Biochemist: The target is a helix-turn-helix domain-containing protein from Burkholderiales.

Target sequence: MKALSVKQVAEKLSLGQSTIYRMVANGEFPEPFVIYGNRKAWMEEDVDAWLAKKAGRPPAQQPPVSQFDTTQLCLA

Starting binder: SSLEELAQEILAEMRAEFEEEARERMGDAVSPEEVRQYFEEFAENVIDAVRDDPAKVPSERAARAFVREFKEAYLAYVVHQLRKKGLLPPPGG

Structural biologist: All structures and binding effects here are computed, not measured, and may be mistaken.

Biochemist: What is your verdict on N45A+A49Y+A76F: a help, a hindrance, or neither for binding?

Structural biologist: A large predicted hindrance. In the binder's second helix, N45 hydrogen-bonds to target Y21 and A49 grazes target Q17; in its third, A76 grazes target A25. The variant has no reliable docking position. Losing the bond or adding two bulky rings could be responsible.

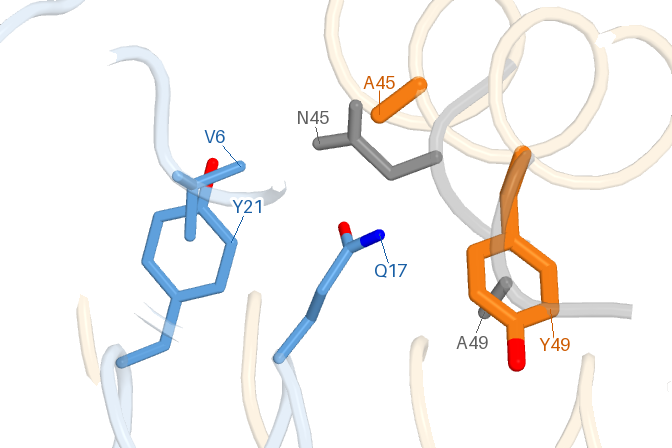
N45A and A49Y near target V6, Q17 and Y21, with old side chains gray, new ones orange and target residues blue. These views use one predicted model apiece and draw its polar contacts as dashes; a bond that most other predictions lack is treated as absent in the text.

Biochemist: Is Y77F worth pursuing?

Structural biologist: Yes, it is predicted to bind better and becomes the current lead. This third-helix ring keeps its contacts with target Y21, V24 and P32 and adds K40. That largely nonpolar patch may suit a ring without a hydroxyl.

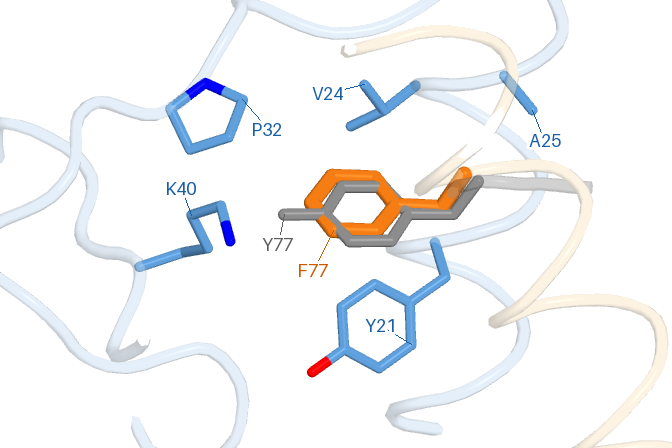
Y77F beside target Y21, V24, P32 and K40.

Biochemist: Predict the consequence of N45S for target engagement.

Structural biologist: Probably stronger engagement, so we keep it. Asparagine hydrogen-bonds to target Y21, while serine bonds to both Y21 and Q17. The shorter polar side chain seems to fit better between them.

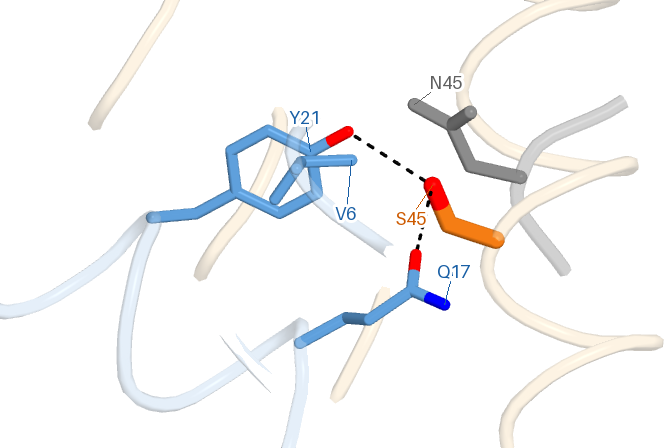
N45S near target Q17 and Y21.

Biochemist: Does H80V bind less or more avidly than the current lead?

Structural biologist: Less avidly, by prediction. This third-helix histidine rests against target V24, A25 and E31, hydrogen-bonding to E31 and the backbone of the other two. Valine cannot form those side-chain bonds and touches only A25. A new salt bridge from binder K84 to target E31 evidently fails to compensate.

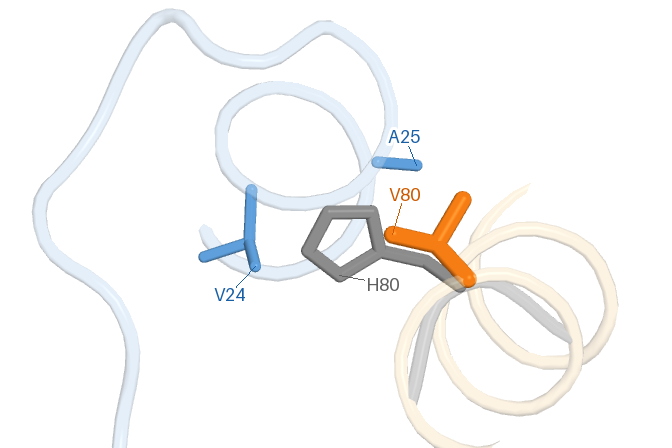
H80V near target V24 and A25, with the old binder laid onto the new pose.

Biochemist: Does E69Q help, hinder, or neither?

Structural biologist: Neither, really, in the predictions, so E69 stays. Both residues only brush target R22 from the third helix, suggesting that the charge contributes little.

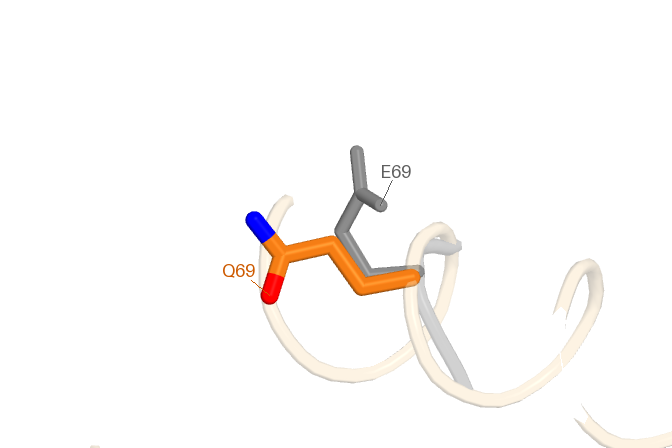
E69Q, with no target residue close enough to be drawn.

Biochemist: Is E41Y+D48N+A49L worth pursuing?

Structural biologist: No, predicted binding is far worse, with no dependable pose. In the lead's second helix, D48 lies against target K7 and hydrogen-bonds to Q17, while E41 and A49 barely reach the target. Removing an acid beside a lysine may hurt, but so may the added bulk.

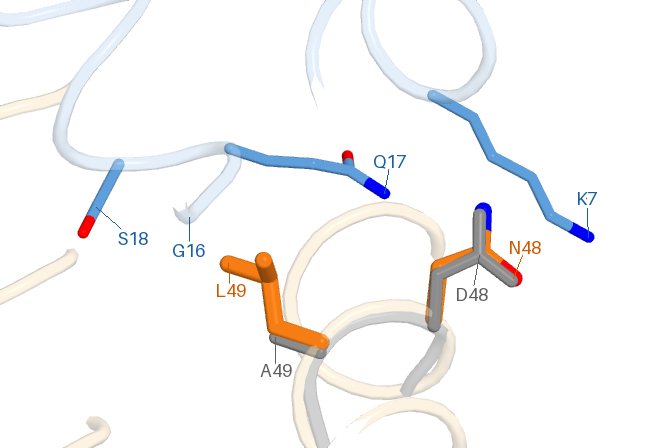
A49L and D48N near target K7, G16, Q17 and S18, with the variant laid onto the earlier design's pose.

Biochemist: What does F77V+Q81E do to engagement?

Structural biologist: It probably weakens it greatly. Valine retains target Y21 and V24 but loses P32. Binder Q81, a helical turn along, hydrogen-bonds to target E31 and touches P32; glutamate instead puts one negative charge beside another. Either replacement could be costly.

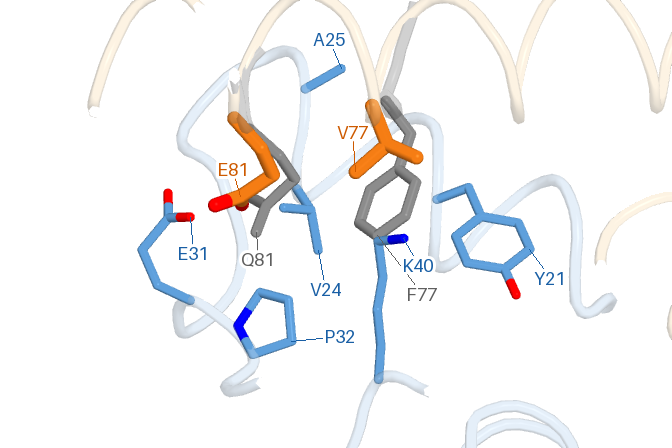
F77V and Q81E near target Y21, V24, E31 and P32.

Biochemist: Does A49D+K84R bind less or more avidly than the current lead?

Structural biologist: More avidly, as modelled, and both carry forward. Where alanine hardly touches, aspartate nestles against target G16 and Q17 and hydrogen-bonds to the backbone of Q17 and S18. These begin a target helix, where exposed backbone NH groups typically welcome a negative charge. Arginine keeps lysine's contact with target E31 and adds a salt bridge. Either or both may explain the gain.

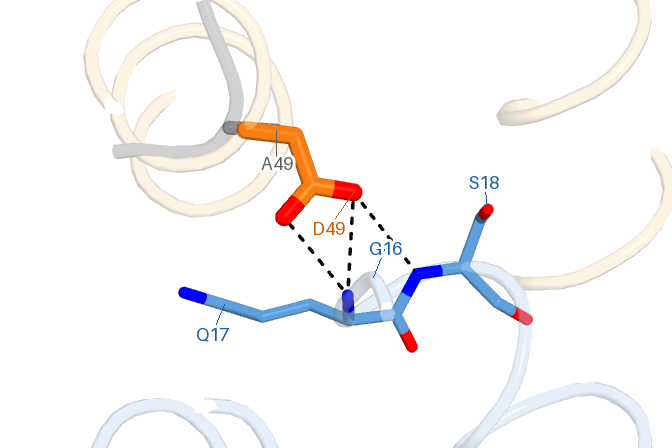
A49D beside target G16, Q17 and S18.

Biochemist: Your verdict on E41V+F70I+A76D?

Structural biologist: A predicted hindrance. Binder F70, in the third helix, covers target Q17, S18 and Y21, whereas isoleucine reaches only S18. Positions 41 and 76 remain marginal. The lost coverage might matter, but no single cause is isolated.

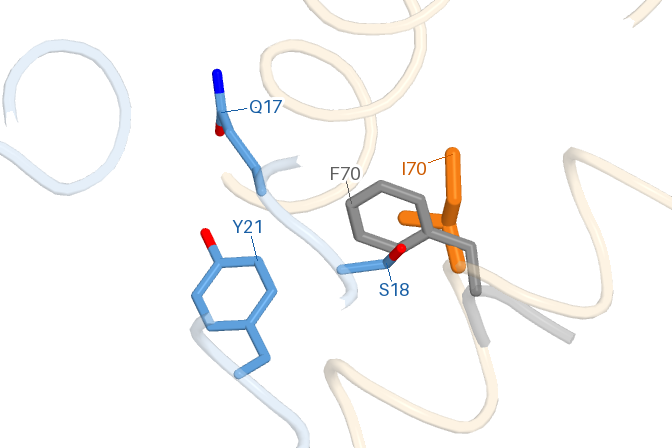
F70I near target Q17, S18 and Y21.

Biochemist: Is E41I+S45Y+D48Q worth taking further?

Structural biologist: No, it is expected to bind far worse, and no credible pose emerges. Binder E41 is peripheral, but S45 hydrogen-bonds to target Q17 and Y21, and D48 pairs with target K7 and bonds to Q17. Tyrosine may crowd the serine's site, and glutamine cannot form the salt bridge.

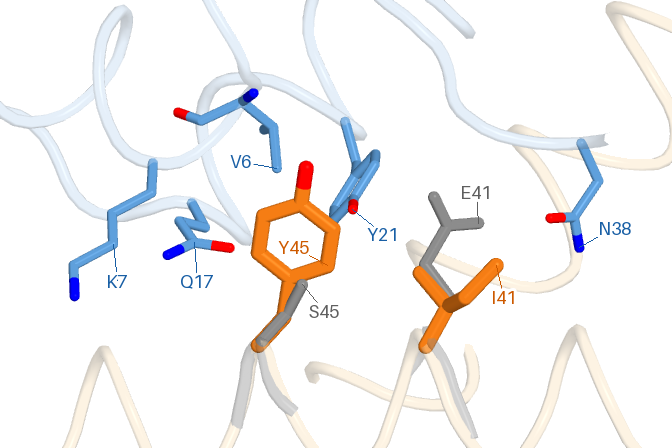
S45Y and E41I near target K7, Q17, Y21 and N38, with the variant laid onto the earlier design's pose.

Biochemist: Predict the consequence of D52R+A76M.

Structural biologist: Probably no real change in engagement, so the current lead stands. Binder D52, in the second helix, sits near the similarly charged target E11; arginine removes that pairing and touches target S14. Methionine meets target A25 more fully than alanine. The contacts don't explain why these apparent gains achieve so little.

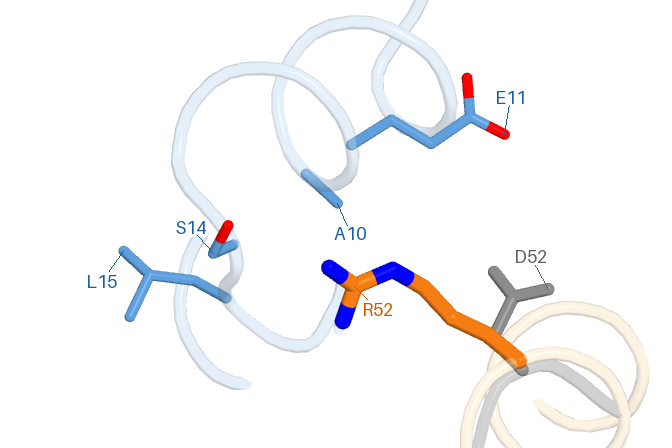
D52R near target E11 and S14.

Biochemist: Does F70A+V78N+H80R bind less or more avidly?

Structural biologist: More avidly, by prediction, and all three enter the current lead. R80 keeps histidine's contacts with target V24 and A25 and turns its hydrogen bond with E31 into a salt bridge. N78 skims target K40, where valine has no lasting contact.

A70 gives up nearly all the ring's contacts, but binder F66 now meets target S18, A73 meets Y21, and D49 gains a bond to S18. Binder S45 loses both hydrogen bonds. The interface seems to resettle, and no replacement can take sole credit.

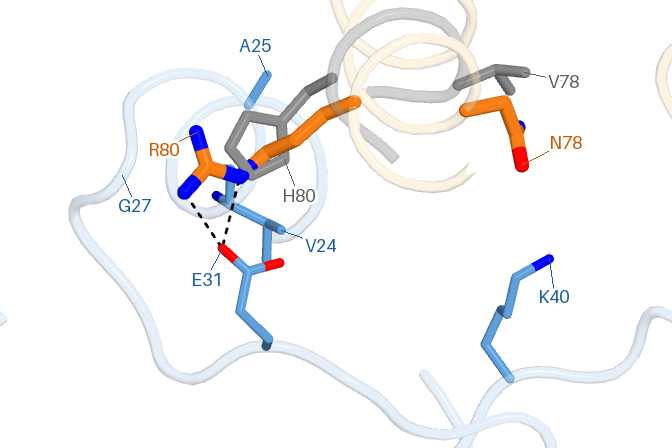
H80R and V78N near target V24, A25, E31 and K40.

Biochemist: Is E41M+F77L a help, a hindrance, or neither?

Structural biologist: A hindrance, as computed. Methionine reaches target N38 and R39, which glutamate does not, and binder S45 regains its bonds. However, leucine misses target P32 and W42, both now touched by F77, and binder D48, R80 and Q81 each lose a contact. The ring's reach may be hard to replace.

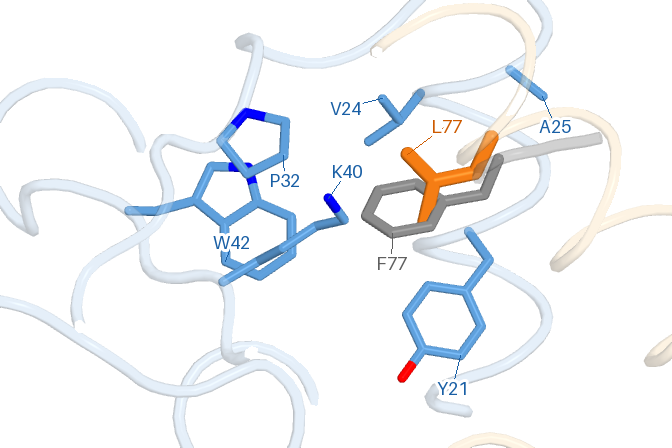
F77L among target Y21, V24, P32, K40 and W42.

Biochemist: Is D49F+Q81M worth pursuing?

Structural biologist: No, predicted binding is far worse. Phenylalanine forfeits all of aspartate's bonds to target Q17 and S18 and finds no stable contact. Methionine lies against target E31 and P32 but lacks glutamine's hydrogen bond to E31. Both sites appear to prefer polar partners, though the effects are entangled.

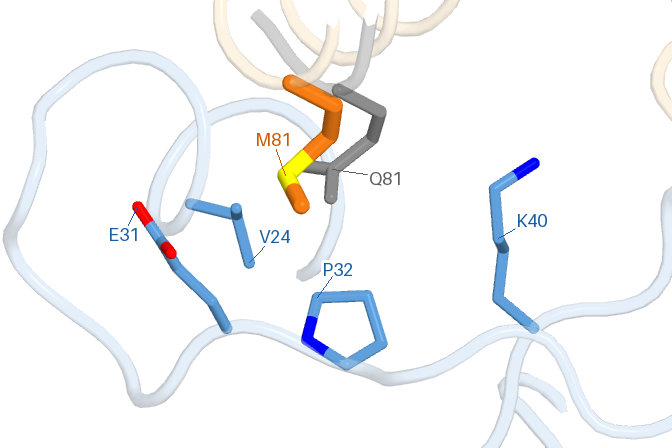
Q81M near target E31, P32 and K40.

Biochemist: What does F77M+R80K do to engagement?

Structural biologist: It probably weakens it sharply. Methionine, like leucine, misses target P32 and W42. Lysine preserves the salt bridge to target E31 and the backbone bond to V24, but packs against only A25. With the charge retained, lost packing is the likelier cause.

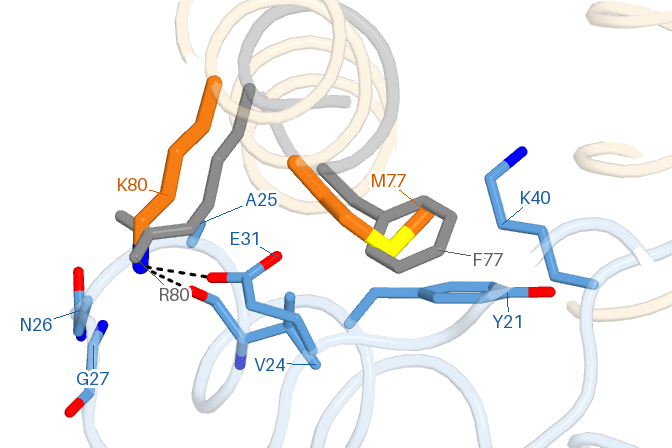
F77M and R80K near target Y21, V24, A25 and E31.

Biochemist: Does D49N bind less or more avidly than the current lead?

Structural biologist: Far less avidly, the prediction says. Asparagine still touches target Q17 but loses G16 and every hydrogen bond to Q17 and S18. Binder F66 also leaves target S18, and A73 shifts off Y21. Since the two side chains are similar in size, this lone replacement points to the carboxylate as the important feature.

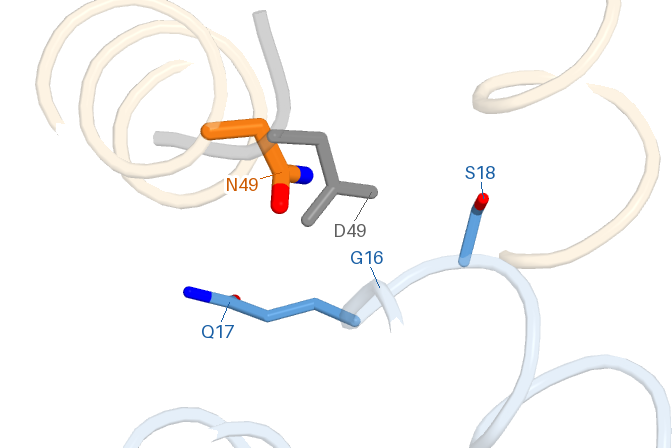
D49N beside target G16, Q17 and S18.

Biochemist: And your verdict on A73D?

Structural biologist: Neither help nor hindrance, as predicted, so alanine stays. It rests on target Y21 and R22 from the third helix. Aspartate gains a salt bridge to R22 but leaves Y21, and the two changes may cancel.

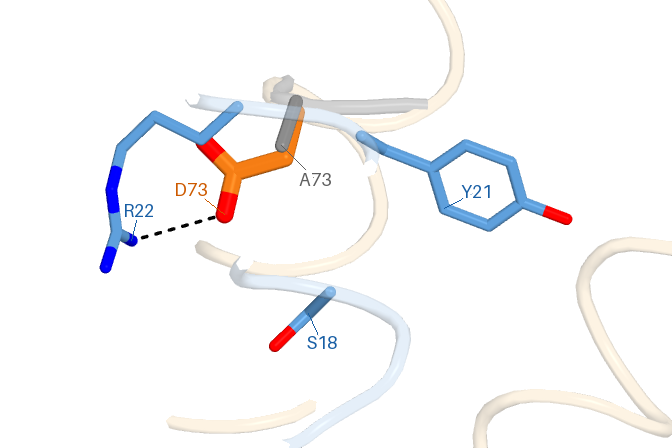
A73D near target Y21 and R22.

Biochemist: Which candidate is best overall?

Structural biologist: The one carrying N45S+A49D+F70A+Y77F+V78N+H80R+K84R. It is predicted to bind far better than the starting design, with a confidently modelled interface.

Final binder: SSLEELAQEILAEMRAEFEEEARERMGDAVSPEEVRQYFEEFAESVIDDVRDDPAKVPSERAARAFVREAKEAYLAFNVRQLRRKGLLPPPGG

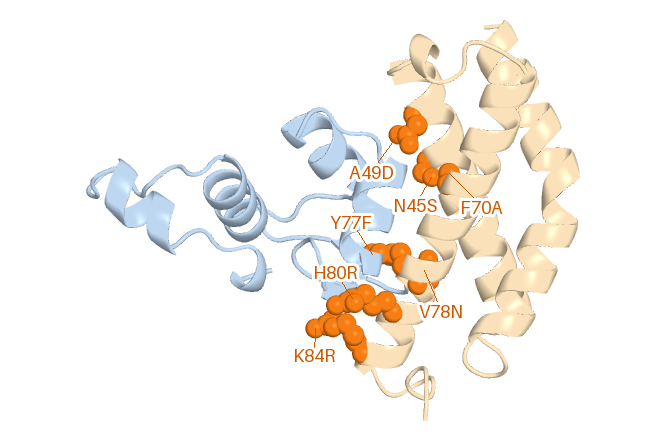
The final complex, with the target pale blue, the binder pale orange and side chains that differ from the start as orange spheres.

Biochemist: What does this target want from a binder?

Structural biologist: On the binder's second helix, the predictions favor aspartate at 49 against the backbone of target Q17 and S18, with a small polar serine at 45. D48 pairs with target K7, though it is never replaced alone.

On the third helix, they favor phenylalanine at 77, spanning target Y21, V24, P32, K40 and W42, with binder A73 and Y74 also against Y21. Around target E31, they favor arginines at 80 and 84 and a hydrogen-bonding glutamine at 81.

They argue against removing the charge at 49 or putting valine at 80. Less directly, from combined replacements, they discourage bulky residues at 45 or 49, nonaromatic residues at 77 and an acid at 81. The replacements tried at 52, 69, 73 and 76 bring no predicted gain, even when they add contacts.